Researcher: The target is a HEAT repeat domain-containing protein from Pseudomonadota, possibly just one domain of it. The binder is a nanobody, and both chains are numbered sequentially from their first residue.
Target sequence: MNLYNQTLLNEFYSQNFSKEELIKRFDLECYSPAAFISKEIGIASKKENADELEDAITLVFIFNEKDVPVEQLNFLLLEHWHYKHEDIASLLQDIRSESSVECLFKAIQEDYKYLSFDDSYALAIKCIWALGGINNENAKSKLSELCQSDIAIIKSNAENQLARLAHS
Starting nanobody: QVQLVEYGGGSVQAGGYLRLSCVASGSTNFLLSMGWYRQAPGKERELVASIDFGGSTNYADSVKGRFTISRDNAKNTVYLQMNSLKPEDTAVYYCAAKGFKGPRYDYWGQGTQVTVSS

Backbone model:
Amino acid sequence: MNLYNQTLLNEFYSQNFSKEELIKRFDLECYSPAAFISKEIGIASKKENADELEDAITLVFIFNEKDVPVEQLNFLLLEHWHYKHEDIASLLQDIRSESSVECLFKAIQEDYKYLSFDDSYALAIKCIWALGGINNENAKSKLSELCQSDIAIIKSNAENQLARLAHS
Amino acid sequence: QVQLVEYGGGSVQAGGYLRLSCVASGSTNFLLSMGWYRQAPGKERELVASIDFGGSTNYADSVKGRFTISRDNAKNTVYLQMNSLKPEDTAVYYCAAKGFKGPRYDYWGQGTQVTVSS
Repeated sequence: MNLYNQTLLNEFYSQNFSKEELIKRFDLECYSPAAFISKEIGIASKKENADELEDAITLVFIFNEKDVPVEQLNFLLLEHWHYKHEDIASLLQDIRSESSVECLFKAIQEDYKYLSFDDSYALAIKCIWALGGINNENAKSKLSELCQSDIAIIKSNAENQLARLAHS
Repeated sequence: QVQLVEYGGGSVQAGGYLRLSCVASGSTNFLLSMGWYRQAPGKERELVASIDFGGSTNYADSVKGRFTISRDNAKNTVYLQMNSLKPEDTAVYYCAAKGFKGPRYDYWGQGTQVTVSS
């Protein structure tokens, strides 16, 4: 993104002004918020630049963007060069796209190095919650498979999702 | 940087309620999400509830419908309203926050004890 926008984001992170002021001043370059964010995600992804991706993901939350590019998020969920996996899983949970079932399932089984000492399994649990929210036959099939996990917290969360979906 | 301080822990009988608060100070625009984890003796720390910058919430299945997370941006405070408490909810509750930037960027409070007696 251009220097003006980078400076604005840095000032926002430094408490210089509010979310509302950032939205007012941010230069979307005549794009809609969704189109601007998709462009910035694409640029960051081509470079494999974690810092640029973090700025693009910040804009998703600042603009409360509902038309987040699900295909880009699906791809990024499985990429190892960045640190936004939990945030992406939460976004996919909100989107509830059937196209995300495979990447969410794979992410539960993936080994992300920067999370190797996280014994809460927060990313895996968020992916399980997202599968439950999608609630199609493929998602339920993946949840059933997760009920066979040797990892107790994964197994119990998958069982809970299936139990809740059976009562709806 | 960011400092987190928990308030509101204590002892209550089953069926009771408690309200936890977590006051953040420092660079609070930097924070993408805040939430609550808990750890019972001999167990792993688990995510209880989280709320992101946009107000989207997540809950552990064991607390869904009983616990409510909320955020007061003016006070830089996150709340956990805990209703219909059970002995299984007995744990140390930790406030945690995650920033917009960095590889893994967790801020943690010192924790507050919640004890639910039958």
What does the site look like?

Modeller: It is mostly helical, with a few loop residues. Target F12, Y13, F61 and I62 offer greasy and aromatic surface, target D51, E54, D55, E86 and D87 supply negative charge, and W129 lies under another part of the nanobody. In the starting design, CDR1, CDR2 and CDR3 all touch this surface. Every structure and every binding effect discussed here is computed, not measured.

Researcher: Start with CDR3. What does F100L do?

Modeller: Predicted affinity is lower, so the starting design stays the running best. Binder F100 packs against target Y13, T58 and F61, and its backbone hydrogen-bonds to K84. The model can't place L100 reliably, so its contacts can't be read. Leucine stays nonpolar but lacks the aromatic ring, which may be what this pocket misses.

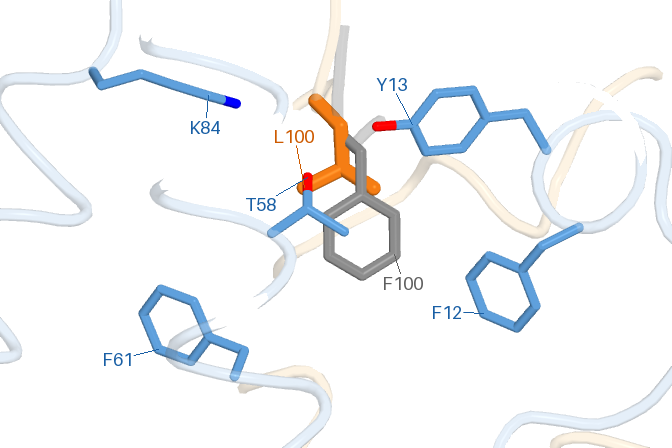
Close-up of F100L, with the old side chain in gray, the new one in orange and target residues F12, Y13, T58, F61 and K84 in blue. Only one of the repeated predictions is pictured each time, with dashes for its possible hydrogen bonds; the discussion ignores those that don't recur across predictions.

Researcher: And F100Y, paired with S56A in CDR2?

Modeller: That pair has far lower predicted affinity, and neither swap is kept. Binder S56 only grazes target D94, while F100 has the larger contacts just described. Neither new residue has a dependable position. Tyrosine keeps the ring but adds a polar hydroxyl, perhaps unwelcome beside F61, though the pair can't show which swap does the harm.

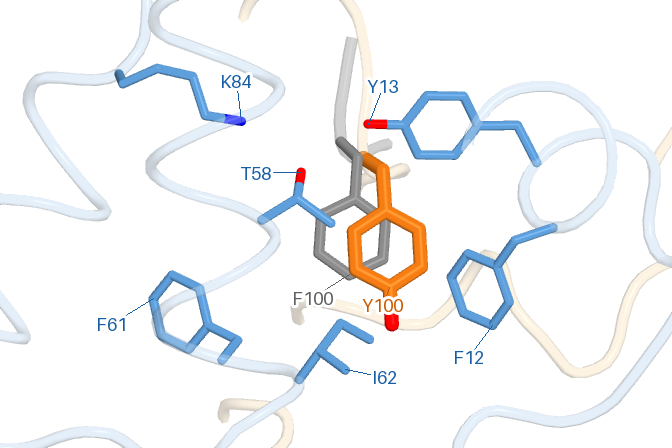
Close-up of F100Y near target residues F12, Y13, T58, F61, I62 and K84.

Researcher: What about two CDR2 swaps together, F53D and N58Y?

Modeller: Predicted affinity is far lower, and the running best is unchanged. F53 sits among target F12, K19, F61 and I62; N58 hydrogen-bonds to Q93 and packs on W129. The model is unsure where D53 and Y58 go. A charged aspartate is probably a poor substitute for phenylalanine among so many nonpolar side chains, but the effect of N58Y is not separated out.

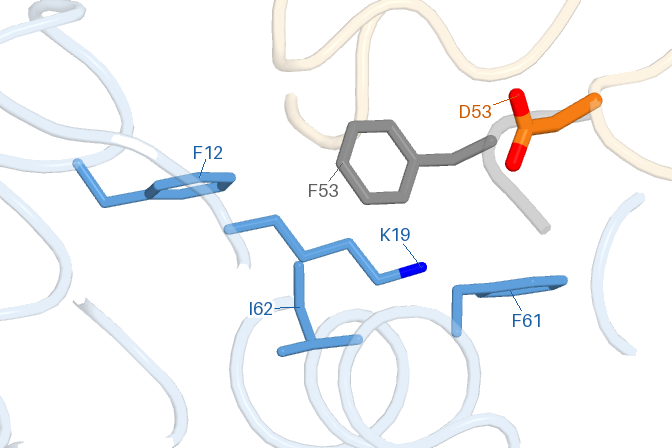
Close-up of F53D near target residues F12, K19, F61 and I62.

Researcher: Consider N58D with F100Y.

Modeller: Again the predicted affinity is far lower, and the candidate is dropped. N58 starts with its hydrogen bond to target Q93 and its packing on W129, F100 with its aromatic pocket. No trustworthy contacts emerge for D58 or Y100. N58D adds negative charge to a nanobody facing an already acidic surface, a plausible cost, but F100Y may contribute as much.

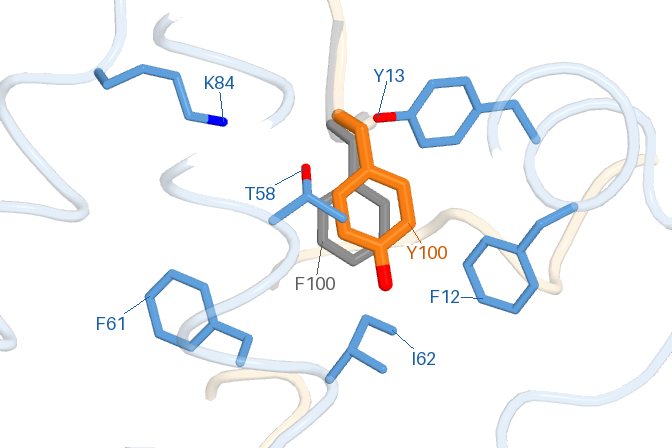
Close-up of F100Y near target residues F12, Y13, T58, F61, I62 and K84.

Researcher: Next, L32I in CDR1, also with F100Y.

Modeller: This candidate falls far below the running best in predicted affinity, so both swaps are left out. L32 packs on target F61 and D87, and F100 also reaches F61. Both replacements lack a reliable placement. Isoleucine is about as large and as nonpolar as leucine, so L32I looks the milder swap, but that is only an inference.

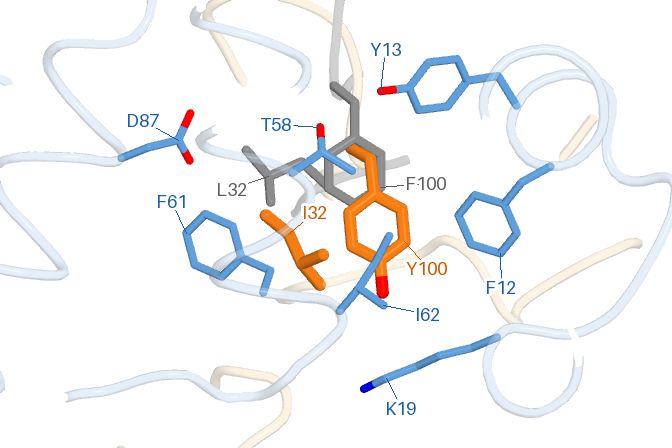
Close-up of F100Y and L32I near target residues F12, Y13, K19, T58, F61, I62 and D87.

Researcher: Now a single CDR1 swap, F30Y.

Modeller: Predicted affinity is higher, and F30Y is carried forward. F30 hardly meets target Y13. Y30 packs on F12 and Q15, and its backbone hydrogen-bonds to the backbone of Y13. Around it, N29 trades its contacts with F12 for packing on Y13, T28 loses its hydrogen bond to Q15, and F100 gains packing on F12. Tyrosine, both aromatic and polar, probably suits this mix of neighbors.

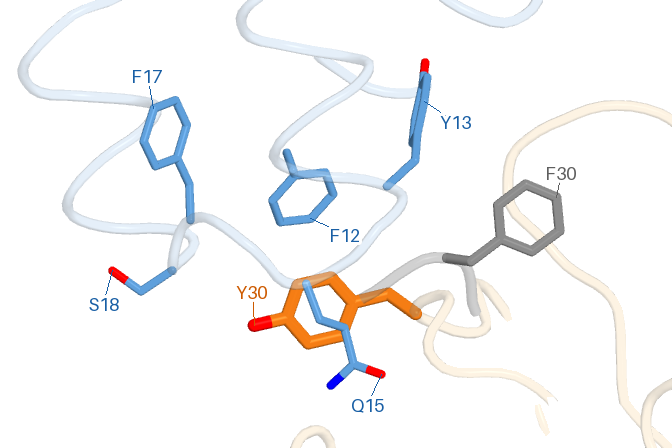
Close-up of F30Y near target residues F12, Y13, Q15, F17 and S18.

Researcher: With Y30 in place, what of N29G and D52N?

Modeller: Together they give higher predicted affinity, and both join the running best. N29 packs on target Y13, whereas G29 makes only light contact with Y13, S14 and Q15. At position 52, packing on F61 survives the swap. Elsewhere, binder R104 gains a salt bridge with E86, and binder D106 no longer sits near that same acid. Removing the negative charge of D52 may suit this acidic surface, but the two swaps are not tested apart.

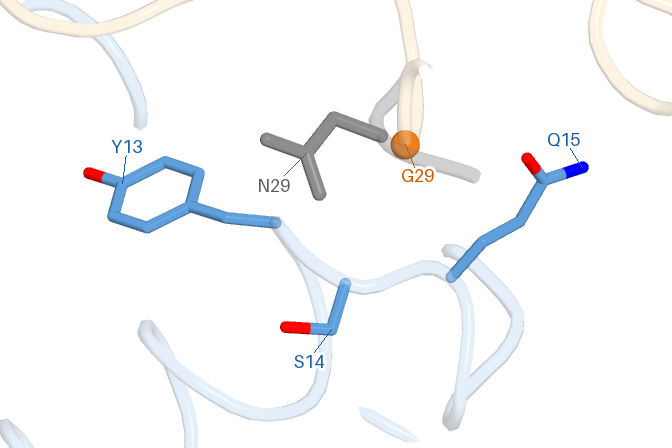
Close-up of N29G near target residues Y13, S14 and Q15.

Researcher: Position 52 again: N52Y, along with Y59L.

Modeller: The running best moves once more, with higher predicted affinity and both swaps kept. N52 packs only on target F61. Y52 keeps that contact, adds packing on D87 and S90, and hydrogen-bonds to both. Position 59 just brushes W129 before and after. The larger, aromatic yet polar Y52 is the likelier source of the gain, though no candidate isolates it.

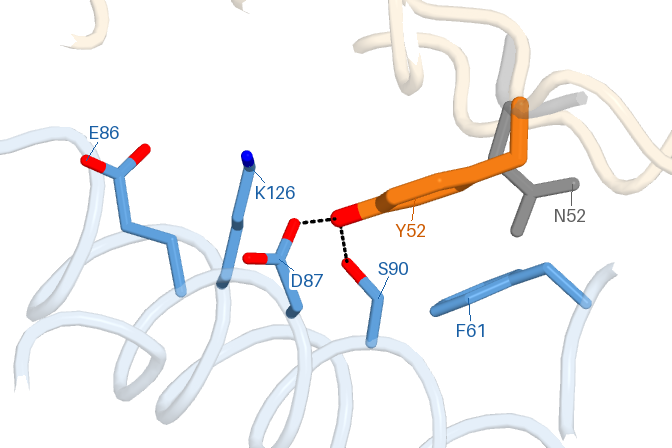
Close-up of N52Y near target residues F61, E86, D87, S90 and K126.

Researcher: How do G99F and Y105W, both in CDR3, fare?

Modeller: Predicted affinity is far lower, and neither is adopted. G99 and Y105 have no steady contact with the target, and the new side chains can't be placed with confidence. Contacts therefore don't explain the drop. One possibility is that the added bulk, especially at G99, disturbs the loop.

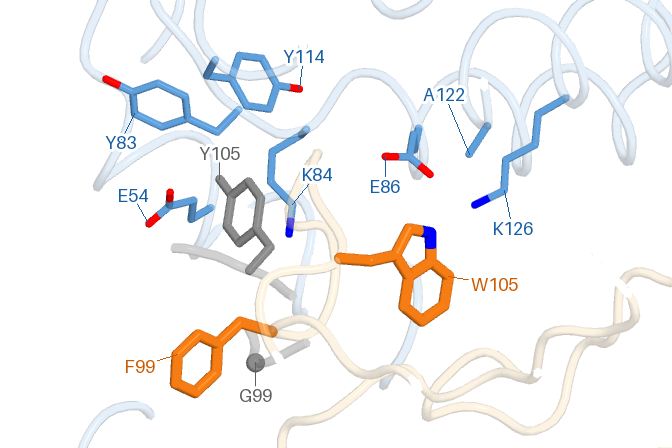
G99F and Y105W laid onto the earlier design's pose, near target residues E54, Y83, K84, E86, Y114, A122 and K126.

Researcher: Then L59Y with K98R.

Modeller: Predicted affinity is essentially unchanged, so the running best keeps L59 and K98. Y59 touches W129 as lightly as L59 does. R98 preserves the salt bridge that K98 makes with target D87, but also comes near K126, which carries the same positive charge. Retaining the charge at position 98 fits the flat result.

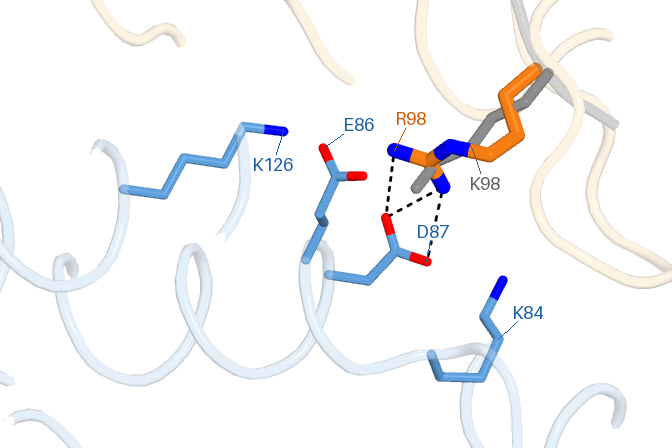
Close-up of K98R near target residues K84, E86, D87 and K126.

Researcher: What follows from Y30N and P103L?

Modeller: A far lower predicted affinity, with both swaps set aside. In the running best, Y30 packs on target F12 and Q15, pairs backbone to backbone with Y13, and hydrogen-bonds through its side chain to the backbone of F17. P103 packs on Y83. The replacements have no settled positions. Asparagine lacks tyrosine's ring, a likely loss at position 30, but P103L could share the blame.

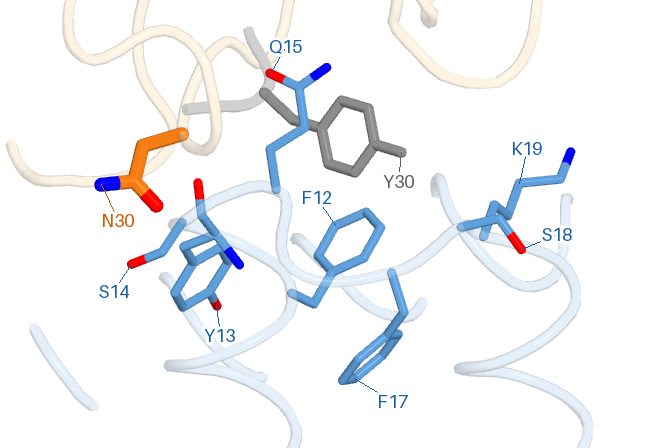
Y30N laid onto the earlier design's pose, near target residues F12, Y13, S14, Q15, F17, S18 and K19.

Researcher: And F100Y with its neighbor swap, K101L?

Modeller: Predicted affinity is far lower, and the running best stands. F100 now packs on target F12, Y13 and T58, with its backbone still bonded to K84. K101 packs on Y13 and E54 and forms salt bridges with D51 and D55. The contacts of Y100 and L101 remain unresolved. Leucine carries no charge to answer those acids, a probable penalty, although F100Y is changed at the same time.

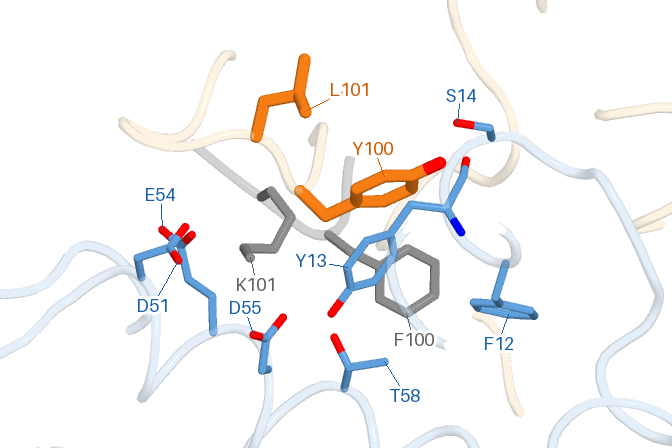
F100Y and K101L laid onto the earlier design's pose, near target residues F12, Y13, S14, D51, E54, D55 and T58.

Researcher: Try Y52Q with G102Y.

Modeller: The pair is predicted to bind with far lower affinity, and it is not kept. Q52 holds on to target F61 but loses Y52's packing and hydrogen bonds at D87 and S90. Y102 keeps the backbone hydrogen bond of G102 to E54 and adds packing on Y83 and Y114. Binder N76 also loses a hydrogen bond to Q15. Losing the aromatic ring at 52 may outweigh the new contacts, but the swaps aren't separated.

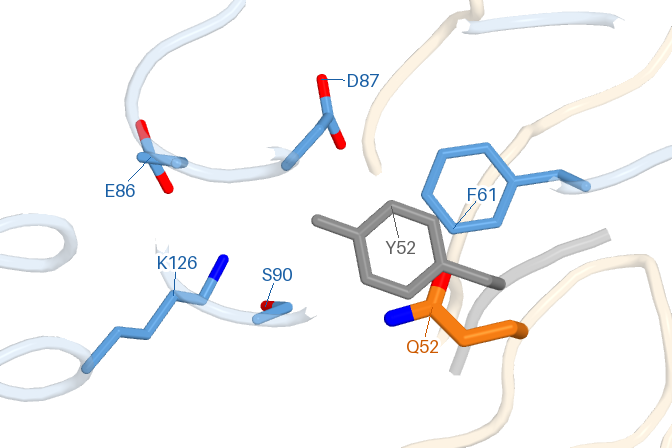
Close-up of Y52Q near target residues F61, E86, D87, S90 and K126.

Researcher: K101H on its own?

Modeller: Predicted affinity is far lower, so K101 remains. H101 still packs on target Y13 but loses E54 and the salt bridges with D51 and D55. F53 also gives up its packing on I62. Histidine is mostly uncharged near neutral pH, so it is probably a weak replacement for lysine beside these acids.

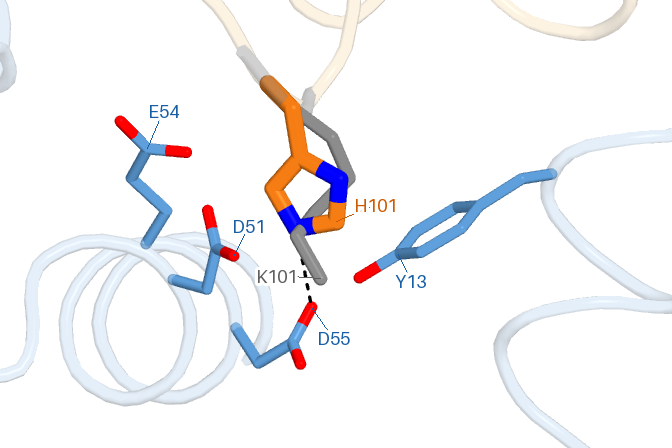
Close-up of K101H near target residues Y13, D51, E54 and D55.

Researcher: What about P103I with Y105L?

Modeller: The prediction is far lower affinity, and neither swap enters the running best. I103 packs on target Y83 just as P103 does, and position 105 has no steady contact either way. F100 gains I62 while F53 loses it. These small shifts don't account for so large a drop.

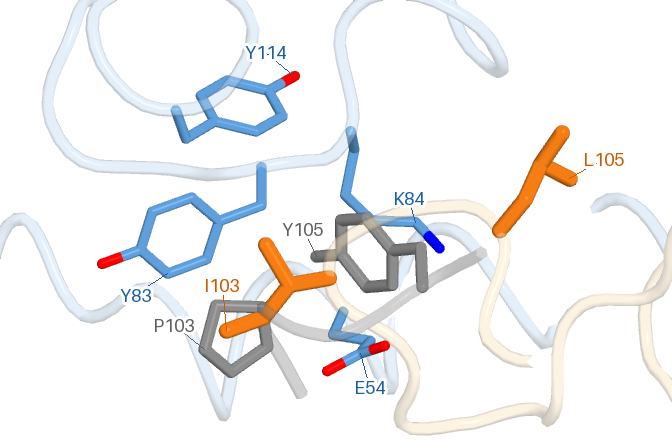
Close-up of P103I and Y105L near target residues E54, Y83, K84 and Y114.

Researcher: Which design leads overall?

Modeller: The one carrying N29G, F30Y, D52Y and Y59L relative to the start. Its predicted affinity is far higher than the starting design's.
Final nanobody: QVQLVEYGGGSVQAGGYLRLSCVASGSTGYLLSMGWYRQAPGKERELVASIYFGGSTNLADSVKGRFTISRDNAKNTVYLQMNSLKPEDTAVYYCAAKGFKGPRYDYWGQGTQVTVSS

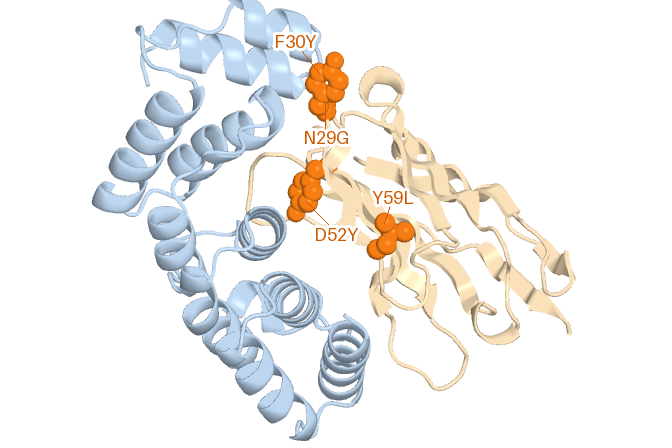
The whole final complex, with the target in pale blue, the binder in pale orange and the side chains that differ from the start as orange spheres.

Researcher: So what does this target want from a binder?

Modeller: The predictions favor a positive charge at binder position 101, facing target D51 and D55; K101H alone is costly, and K101L agrees, though only in a pair. Position 98 also faces an acid, D87, and lysine or arginine seems to serve. Position 100 favors phenylalanine: leucine alone is worse, and tyrosine fails in every pair tried, never alone. At position 30, tyrosine beats phenylalanine directly. At 52, tyrosine looks best, reaching F61, D87 and S90, but each swap there has a partner. F53 appears to want to stay nonpolar, on equally paired evidence. As for what to avoid, the predictions disfavor the paired changes tried at CDR3 positions 99, 103 and 105, even where contacts give no clear reason. Whether any of these designs really binds is unknown.